Fitting a nanobody to a YbaB/EbfC family protein from Glycomyces

The site on this YbaB/EbfC family nucleoid-associated protein posed a problem of mixed chemistry. Its helices displayed methionine, isoleucine and leucine close to charged side chains, with glycine-containing loops alongside. A binder had to cover the nonpolar surface without burying polar groups that would be left with no partner.

The target sequence, possibly one domain of the full protein, was: MSDSSEAMQARTREIERMAAEARGEAVSEHGEVRVVAAAGGRIEELDLRMSAFELSGLELGELIVSTLRSAESQLDAQLTSAIQAAMGSLGAFTTEEEGR

The starting nanobody was: QVKLEESGGGLVQAGGSLRLSCAASGSTFTIQLMGWFRQAPGKEREFVADIILVNGNTYYADSVKGRFTIYRDNYKNTVYLQMNSLKPEDTAVYYCNALDLRYLAGYWGQGTQVTVSS

Predicted structure:
Amino acid sequence: MSDSSEAMQARTREIERMAAEARGEAVSEHGEVRVVAAAGGRIEELDLRMSAFELSGLELGELIVSTLRSAESQLDAQLTSAIQAAMGSLGAFTTEEEGR
Amino acid sequence: QVKLEESGGGLVQAGGSLRLSCAASGSTFTIQLMGWFRQAPGKEREFVADIILVNGNTYYADSVKGRFTIYRDNYKNTVYLQMNSLKPEDTAVYYCNALDLRYLAGYWGQGTQVTVSS
Repeated sequence: MSDSSEAMQARTREIERMAAEARGEAVSEHGEVRVVAAAGGRIEELDLRMSAFELSGLELGELIVSTLRSAESQLDAQLTSAIQAAMGSLGAFTTEEEGR
Repeated sequence: QVKLEESGGGLVQAGGSLRLSCAASGSTFTIQLMGWFRQAPGKEREFVADIILVNGNTYYADSVKGRFTIYRDNYKNTVYLQMNSLKPEDTAVYYCNALDLRYLAGYWGQGTQVTVSS
């Protein structure tokens, strides 16, 4: 009982720790923009190469936004993987058929 | 930002069944994990079941495997817990939980009482 509760608290802390470490990265098609997104709604890195400044302000703004959204999608994938890994490490998923 | 509302609790005889519902409202787009915990009087809150919303994968505490089934209805932002073959030991307040790890946020409902009489 108390061991089960401690195991659940450890699982929750591990999920939270993995979430805090998760990152999503994206680079625009021609390498002009690189974005790294982190949990908490943070943009951790926004790198612009010289080629980014050959774009109009409107074009660059649109490229930054699209690259950020791609980075956020990668972050979401990392978070889902972290949850699945944490759940798998706590116990095997079993079915009735394996009990035959 | 996210509100969770449980329903479906009540009094049932041992061997009976109940279905709990948890409706999520508000900014629910980034919730990755929903589930159920329970707390009996004088005991610590314990895990019952989880479901990953994006792929439907489920996980159960050993004490409820084979008796309880968690499932989702993404159209209504609702998660259900079907509880079969109920035992007096299942008597507890059942809490819905949701995790939004993109924003490092966890949400809890107010709880719904389940009482199983012998």

All structures and outcomes described here were computed, and none was measured in an experiment. Residues are numbered sequentially along each chain, without an antibody numbering scheme. Every mutation was in the nanobody, and each variant was compared with the parent, the best design up to that point.

The first variant carried F29I in CDR1, where Phe29 had no lasting contact with the target. Predicted affinity was essentially unchanged. Ile29 also stayed clear of the target, so the swap presumably mattered little to the interface.

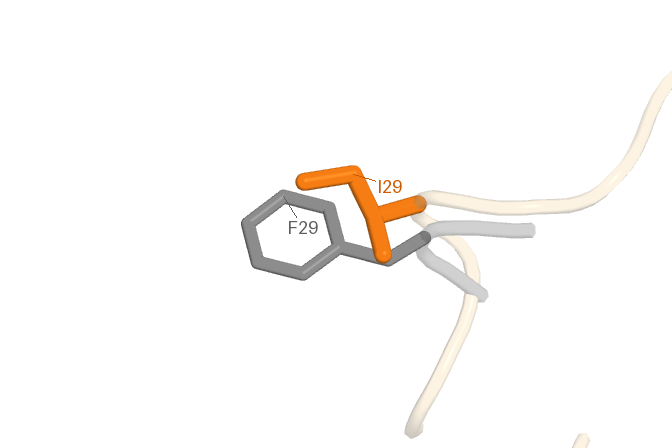
F29I, with no target residue near enough to draw; in the close-ups the old side chain is gray, the new one orange and target residues blue. Throughout, dashed lines are the polar contacts of just the one model drawn; the text follows the consensus of the predictions, so the two can differ.

N57L in CDR2 was paired with L101F in CDR3. Asn57 had grazed the target's Gln84, while Leu101 lay against its Ile15, Ala19, Leu79 and Ile83. The pair was predicted to leave stability about the same. Leu57 rested on Gln84 and Phe93, and Phe101 reached Glu16 but gave up Leu79. Gains and losses may have cancelled.

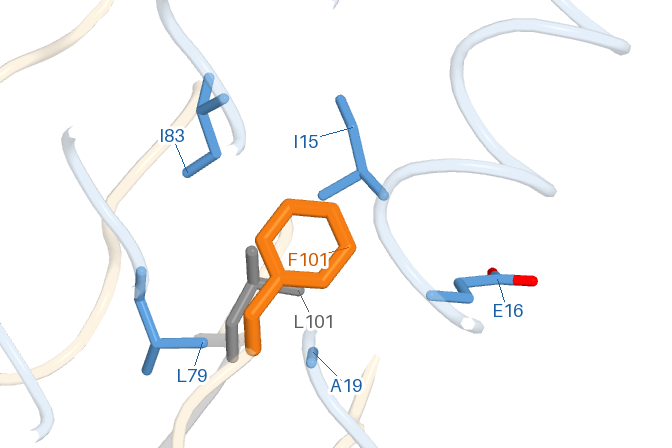
L101F beside target residues Ile15, Glu16, Ala19, Leu79 and Ile83.

Y103R replaced a CDR3 ring that leaned on the target's Gly41. Predicted affinity held steady. Arg103 found no regular partner, which suggested that the tyrosine's contact had been worth little.

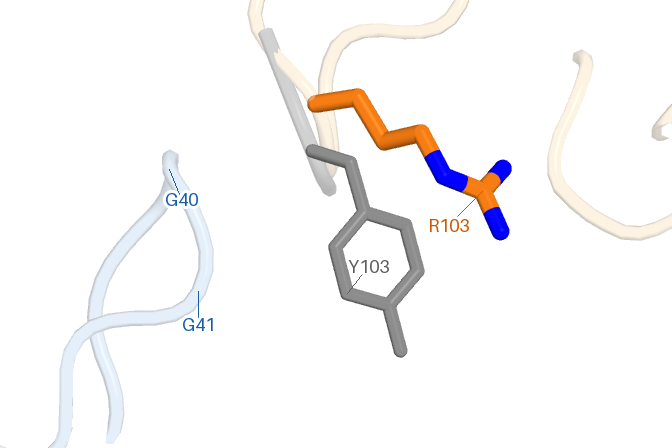
Y103R near the target's Gly40 and Gly41.

D50T changed a CDR2 aspartate that formed a salt bridge with the target's Arg11. The complex was predicted to be about as stable as before. Thr50 only brushed Met87. A salt bridge must repay the cost of stripping water from two charges, and this one may have done no more than break even.

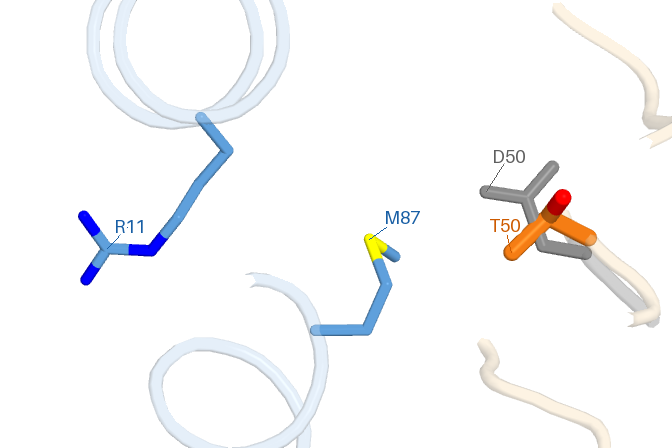
D50T with target residues Arg11 and Met87.

The next variant combined L33N in CDR1 with Y103R. Leu33 had sat against the target's Ile83, and Tyr103 against Gly41. There was no appreciable change in predicted affinity. Asn33 still met Ile83, Arg103 had no steady partner, and the nanobody repositioned. Its Asp50 lost the bridge to Arg11, while its Tyr59 reached Gln84 and its Arg102 reached Glu72, possibly an even trade.

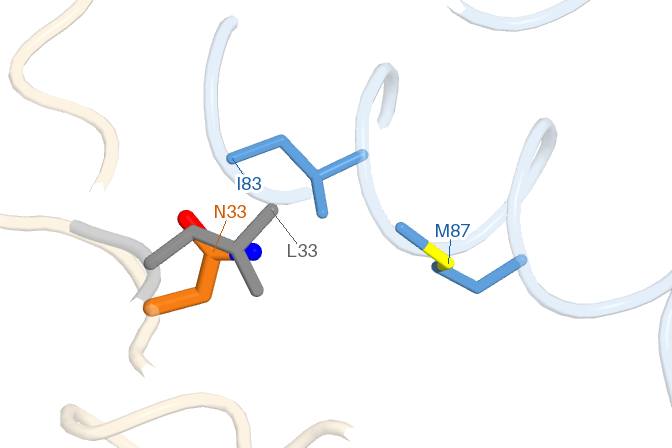
L33N with target residues Ile83 and Met87.

T58N altered a CDR2 threonine that made no consistent target contact. It was predicted neither to stabilize nor to destabilize the complex. Asn58 skimmed the target's Met87, probably too lightly to matter.

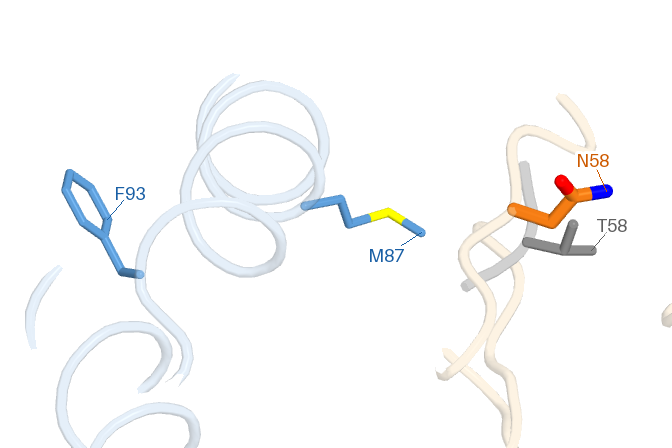
T58N near the target's Met87 and Phe93.

I52N put an amide in place of a CDR2 side chain nestled among the target's Ile83, Gln84 and Met87. Predicted affinity decreased sharply. The variant could not be placed reliably on the target, so its contacts were unknown. A polar group would plausibly be a poor substitute on this largely nonpolar patch.

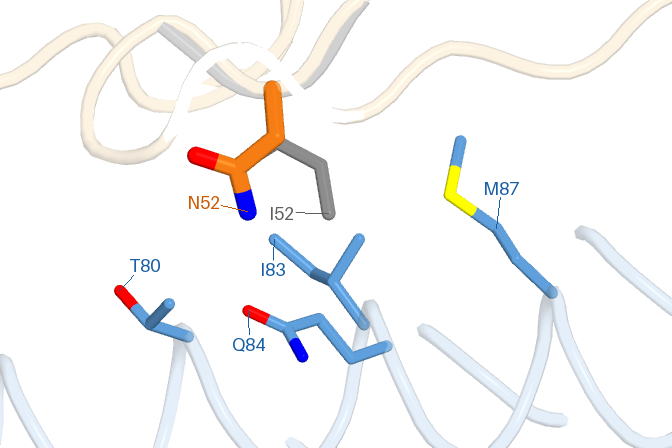
I52N, laid onto the parent's pose, with target residues Thr80, Ile83, Gln84 and Met87.

V54F enlarged a CDR2 residue that rested on the target's Thr80. This was predicted to destabilize the complex. No trustworthy binding arrangement emerged, leaving only the inference that the ring was too bulky for the space valine had filled.

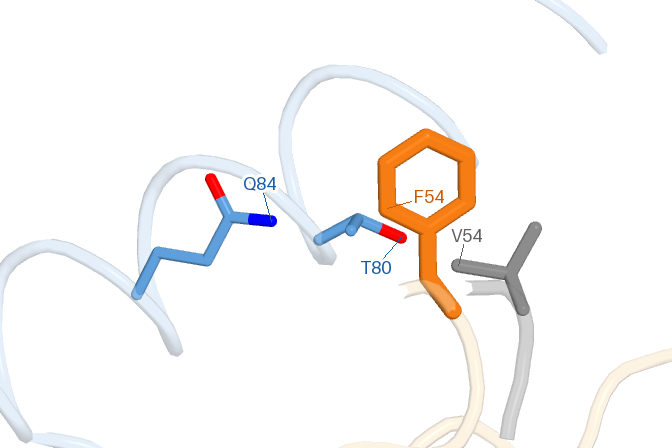
V54F beside the target's Thr80 and Gln84.

T58W placed a large ring where the parent's Thr58 had no stable contact. Predicted affinity stayed level. Trp58 lay against Glu96, Gly99 and Arg100 at the target's C-terminal end. Such a polar tail is likely to be mobile, and touching it may earn little.

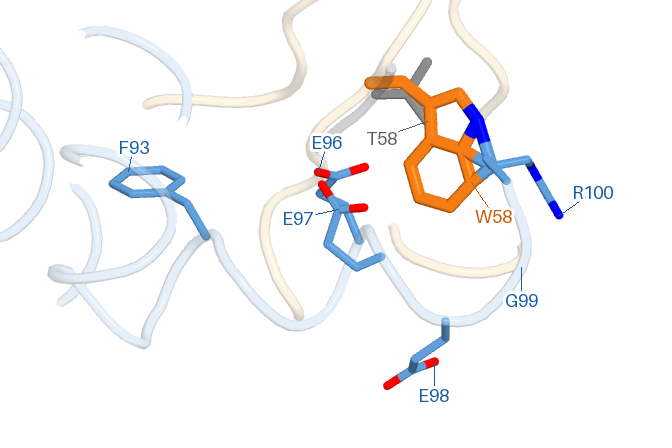
T58W with the target's Phe93 and the stretch from Glu96 to Arg100.

D50S returned to the aspartate bridged to the target's Arg11. The mutation was predicted to stabilize the complex, and this variant became the parent. The nanobody settled into a different position, with Ser50 just reaching Met87. Threonine had also removed the charge without any benefit, so serine's smaller, unbranched side chain may have been what allowed a better fit.

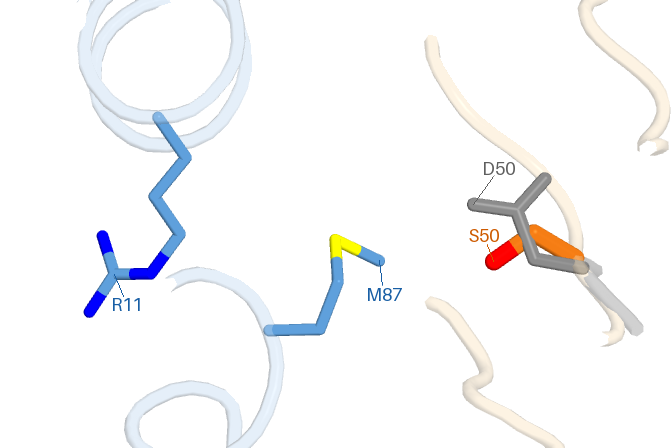
D50S with target residues Arg11 and Met87.

In this parent, Asn57 made glancing contact with the target's Gln84 and Thr94, and N57I replaced it. Predicted affinity increased, and the mutation was kept. Ile57 touched the same residues just as lightly, so the contacts did not explain the gain. Isoleucine's branch near the backbone may have helped to shape CDR2.

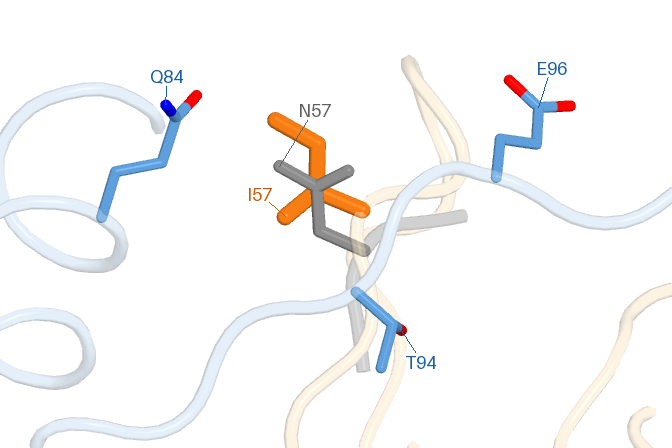
N57I near the target's Gln84, Thr94 and Glu96.

T58S was then tried with G106E in CDR3. By now Thr58 shared a backbone hydrogen bond with the target's Thr94, while Gly106 had no steady contact. Together they were predicted to stabilize the complex, and both were carried forward. The nanobody moved again. Ser58 bonded to the backbone of Phe93 through both its own backbone and its hydroxyl, and the nanobody's Arg102 gained contact with Glu72. Glu106 sat near the target's Glu16, a like-charge pairing that would normally repel. The hydrogen bonds seemed the likelier benefit, but neither mutation was tested alone.

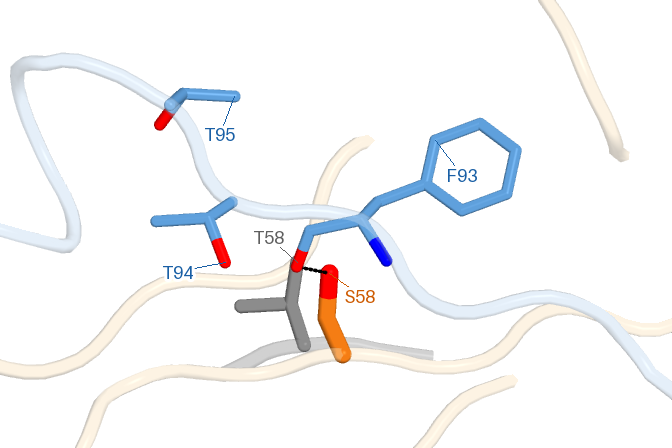
T58S with target residues Phe93, Thr94 and Thr95.

Q32N shortened a CDR1 side chain that lightly touched the target's Asp76, Leu79 and Ile83. The effect on predicted affinity was negligible. Asn32 still grazed Leu79 and Ile83, and the lost touch on Asp76 had apparently contributed little.

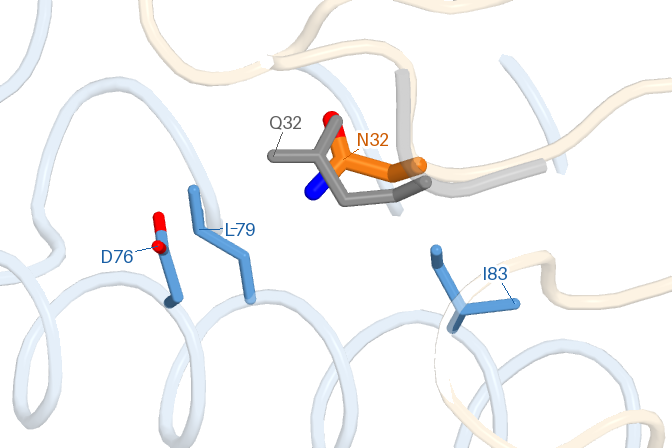
Q32N near the target's Asp76, Leu79 and Ile83.

S50R and I57L came together. In the parent, Ser50 brushed the target's Met87 and Ile57 now lay on Ala92. The pair was predicted to destabilize the complex. Arg50 pressed against Met8 and Met87 and hydrogen bonded to Thr12, while Leu57 lost steady contact. Elsewhere, the nanobody's Phe47 and Leu104 picked up Ser5 and Ala20, but its Phe37, Ile52 and Arg102 lost their packing against Met8, Gln84 and Glu72, respectively. The long arginine may have crowded the interface, although the leucine could also have been responsible.

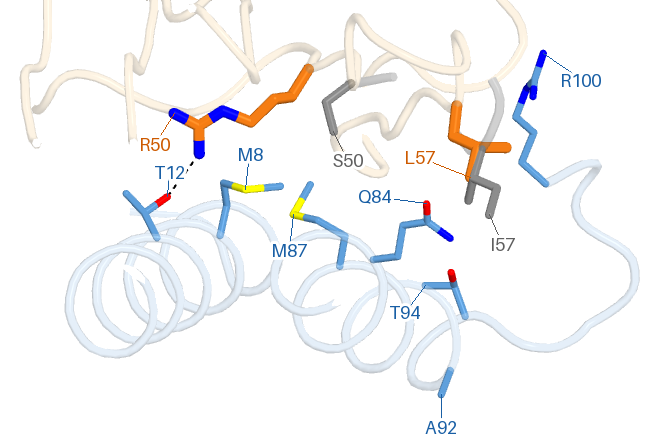
S50R and I57L with target residues including Met8, Thr12, Gln84, Met87 and Ala92.

S58G and Y59R changed neighbors in CDR2. Ser58 had been hydrogen bonded to the target's Phe93 backbone, and Tyr59 had spread across Met87, Leu90, Gly91 and Ala92. A large decrease in predicted affinity followed. Gly58 merely skimmed Met87, and Arg59 kept Met87 alone. As the nanobody shifted, its Ile52 gained Met87, its Arg102 lost Glu72, and its Glu106 moved away from Glu16. Releasing the target's loop probably caused the decrease, though the share of each mutation was unknown.

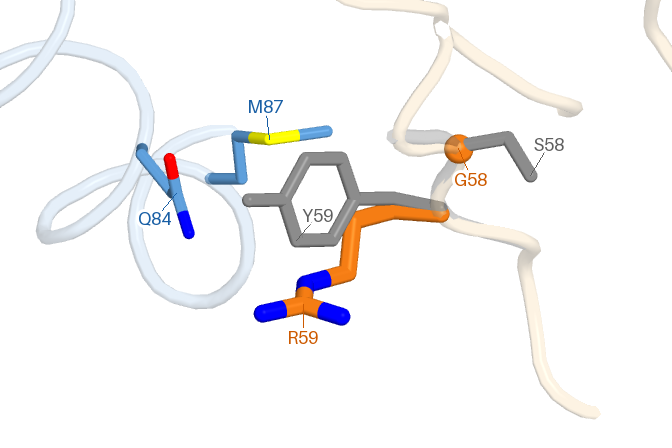
S58G and Y59R, with the parent laid onto the new pose, near the target's Gln84 and Met87.

L33I exchanged the leucine resting on the target's Ile83 for its isomer. Predicted affinity decreased. Ile33 still met Ile83, so the contacts offered no explanation. Asparagine, which branches at the same carbon as leucine, had been tolerated in an earlier double variant, hinting that shape mattered more here than hydrophobicity.

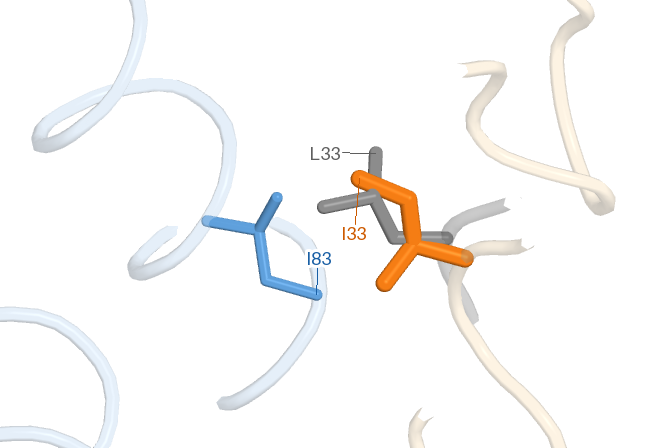
L33I beside the target's Ile83.

Y103R was tested on the current parent, whose Tyr103 still leaned on the target's Gly41. Predicted stability hardly moved. Arg103 again made no lasting contact, supporting the view that this ring was dispensable.

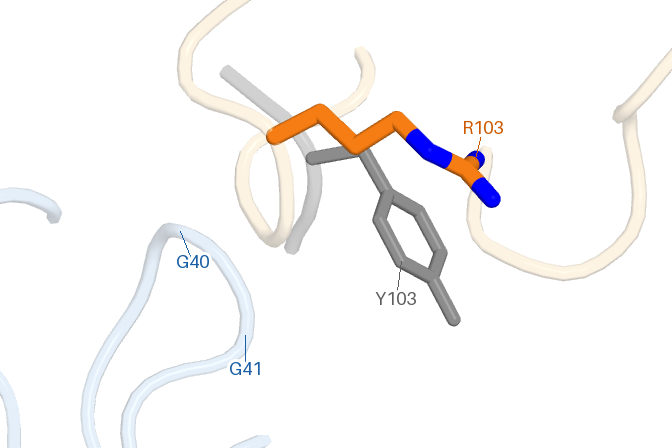
Y103R with target residues Gly40 and Gly41.

Q32Y and I57W introduced aromatic rings at two positions. Gln32 had grazed the target's Asp76, Leu79 and Ile83, and Ile57 had rested on Ala92. The combination was predicted to destabilize the complex greatly. No dependable placement was found for this variant. Either ring, or both, may have been too large.

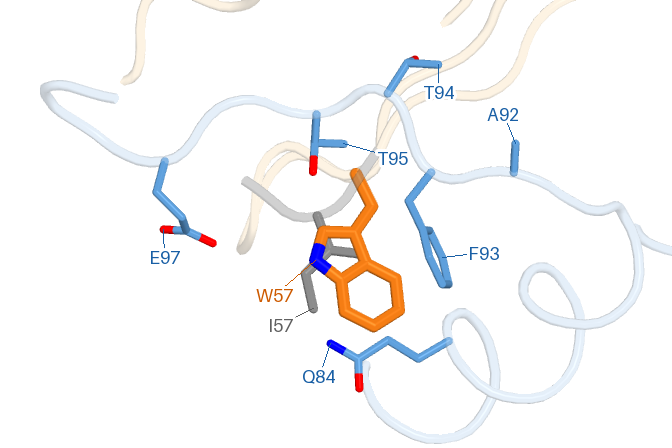
I57W with target residues including Gln84, Ala92, Phe93 and Thr94.

I52S trimmed the isoleucine that lay against the target's Ile83 and Gln84. Predicted affinity decreased steeply. Ser52 had no steady contact, and the nanobody's nearby Asn55 lost its hydrogen bond to Gln84. Taken with I52N, this suggested that a sizeable nonpolar side chain here held CDR2 against the helix.

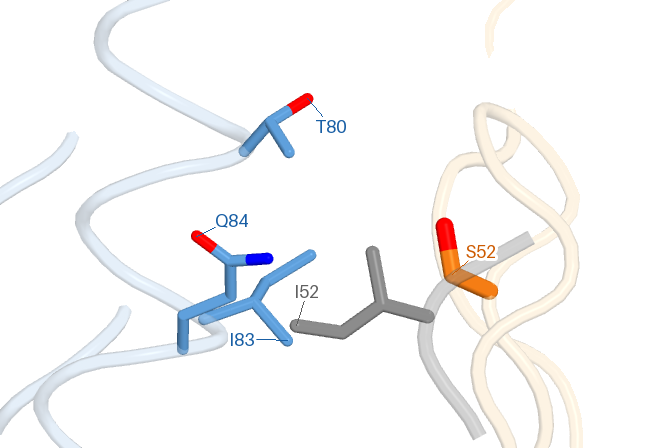
I52S with target residues Thr80, Ile83 and Gln84.

The best design overall carried D50S, N57I, T58S and G106E. Its predicted affinity was far higher than that of the starting nanobody, and its interface was modelled with moderate confidence.

Its sequence was: QVKLEESGGGLVQAGGSLRLSCAASGSTFTIQLMGWFRQAPGKEREFVASIILVNGISYYADSVKGRFTIYRDNYKNTVYLQMNSLKPEDTAVYYCNALDLRYLAEYWGQGTQVTVSS

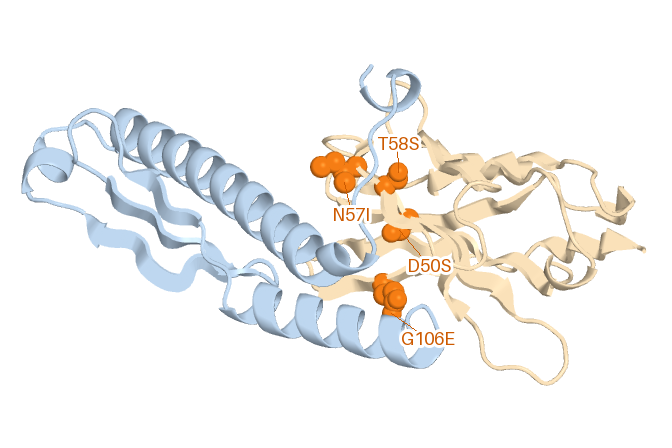
The final complex, with the target pale blue, the nanobody pale orange and the side chains that differ from the start as orange spheres.

The predictions favored a binder that covered the target's nonpolar helical surface with closely fitting side chains. The clearest need was for a nonpolar residue like Ile52 against the target's Ile83 and Gln84, with Asn55 bonded to Gln84 beside it. Leucine suited position 33 better than isoleucine, and valine suited position 54 better than phenylalanine. The nanobody's Leu101 covered Ile15, Ala19, Leu79 and Ile83, while its framework residues Phe37 and Phe47, which were never varied, covered Met8.

Along the target's stretch from Met87 to Phe93, the predictions favored small, uncharged serine at binder position 50, isoleucine at 57, a serine bonding to the target backbone at 58 and a broad aromatic ring at 59, although the evidence for the last two came from paired mutations. In CDR3, the untested Arg102 bonded to the backbone of the target's Gly40 and Gly41 and formed salt bridges with Glu72 and Asp76. Binder positions 29 and 103 tolerated the substitutions tried.

The predictions argued against small polar residues at position 52, a ring at 54 and branching near the backbone at 33. They also disfavored the variants that placed arginine at 50 or 59, or rings at both 32 and 57. Neither a salt bridge to the target's Arg11 nor extra contact with its polar tail offered a predicted advantage.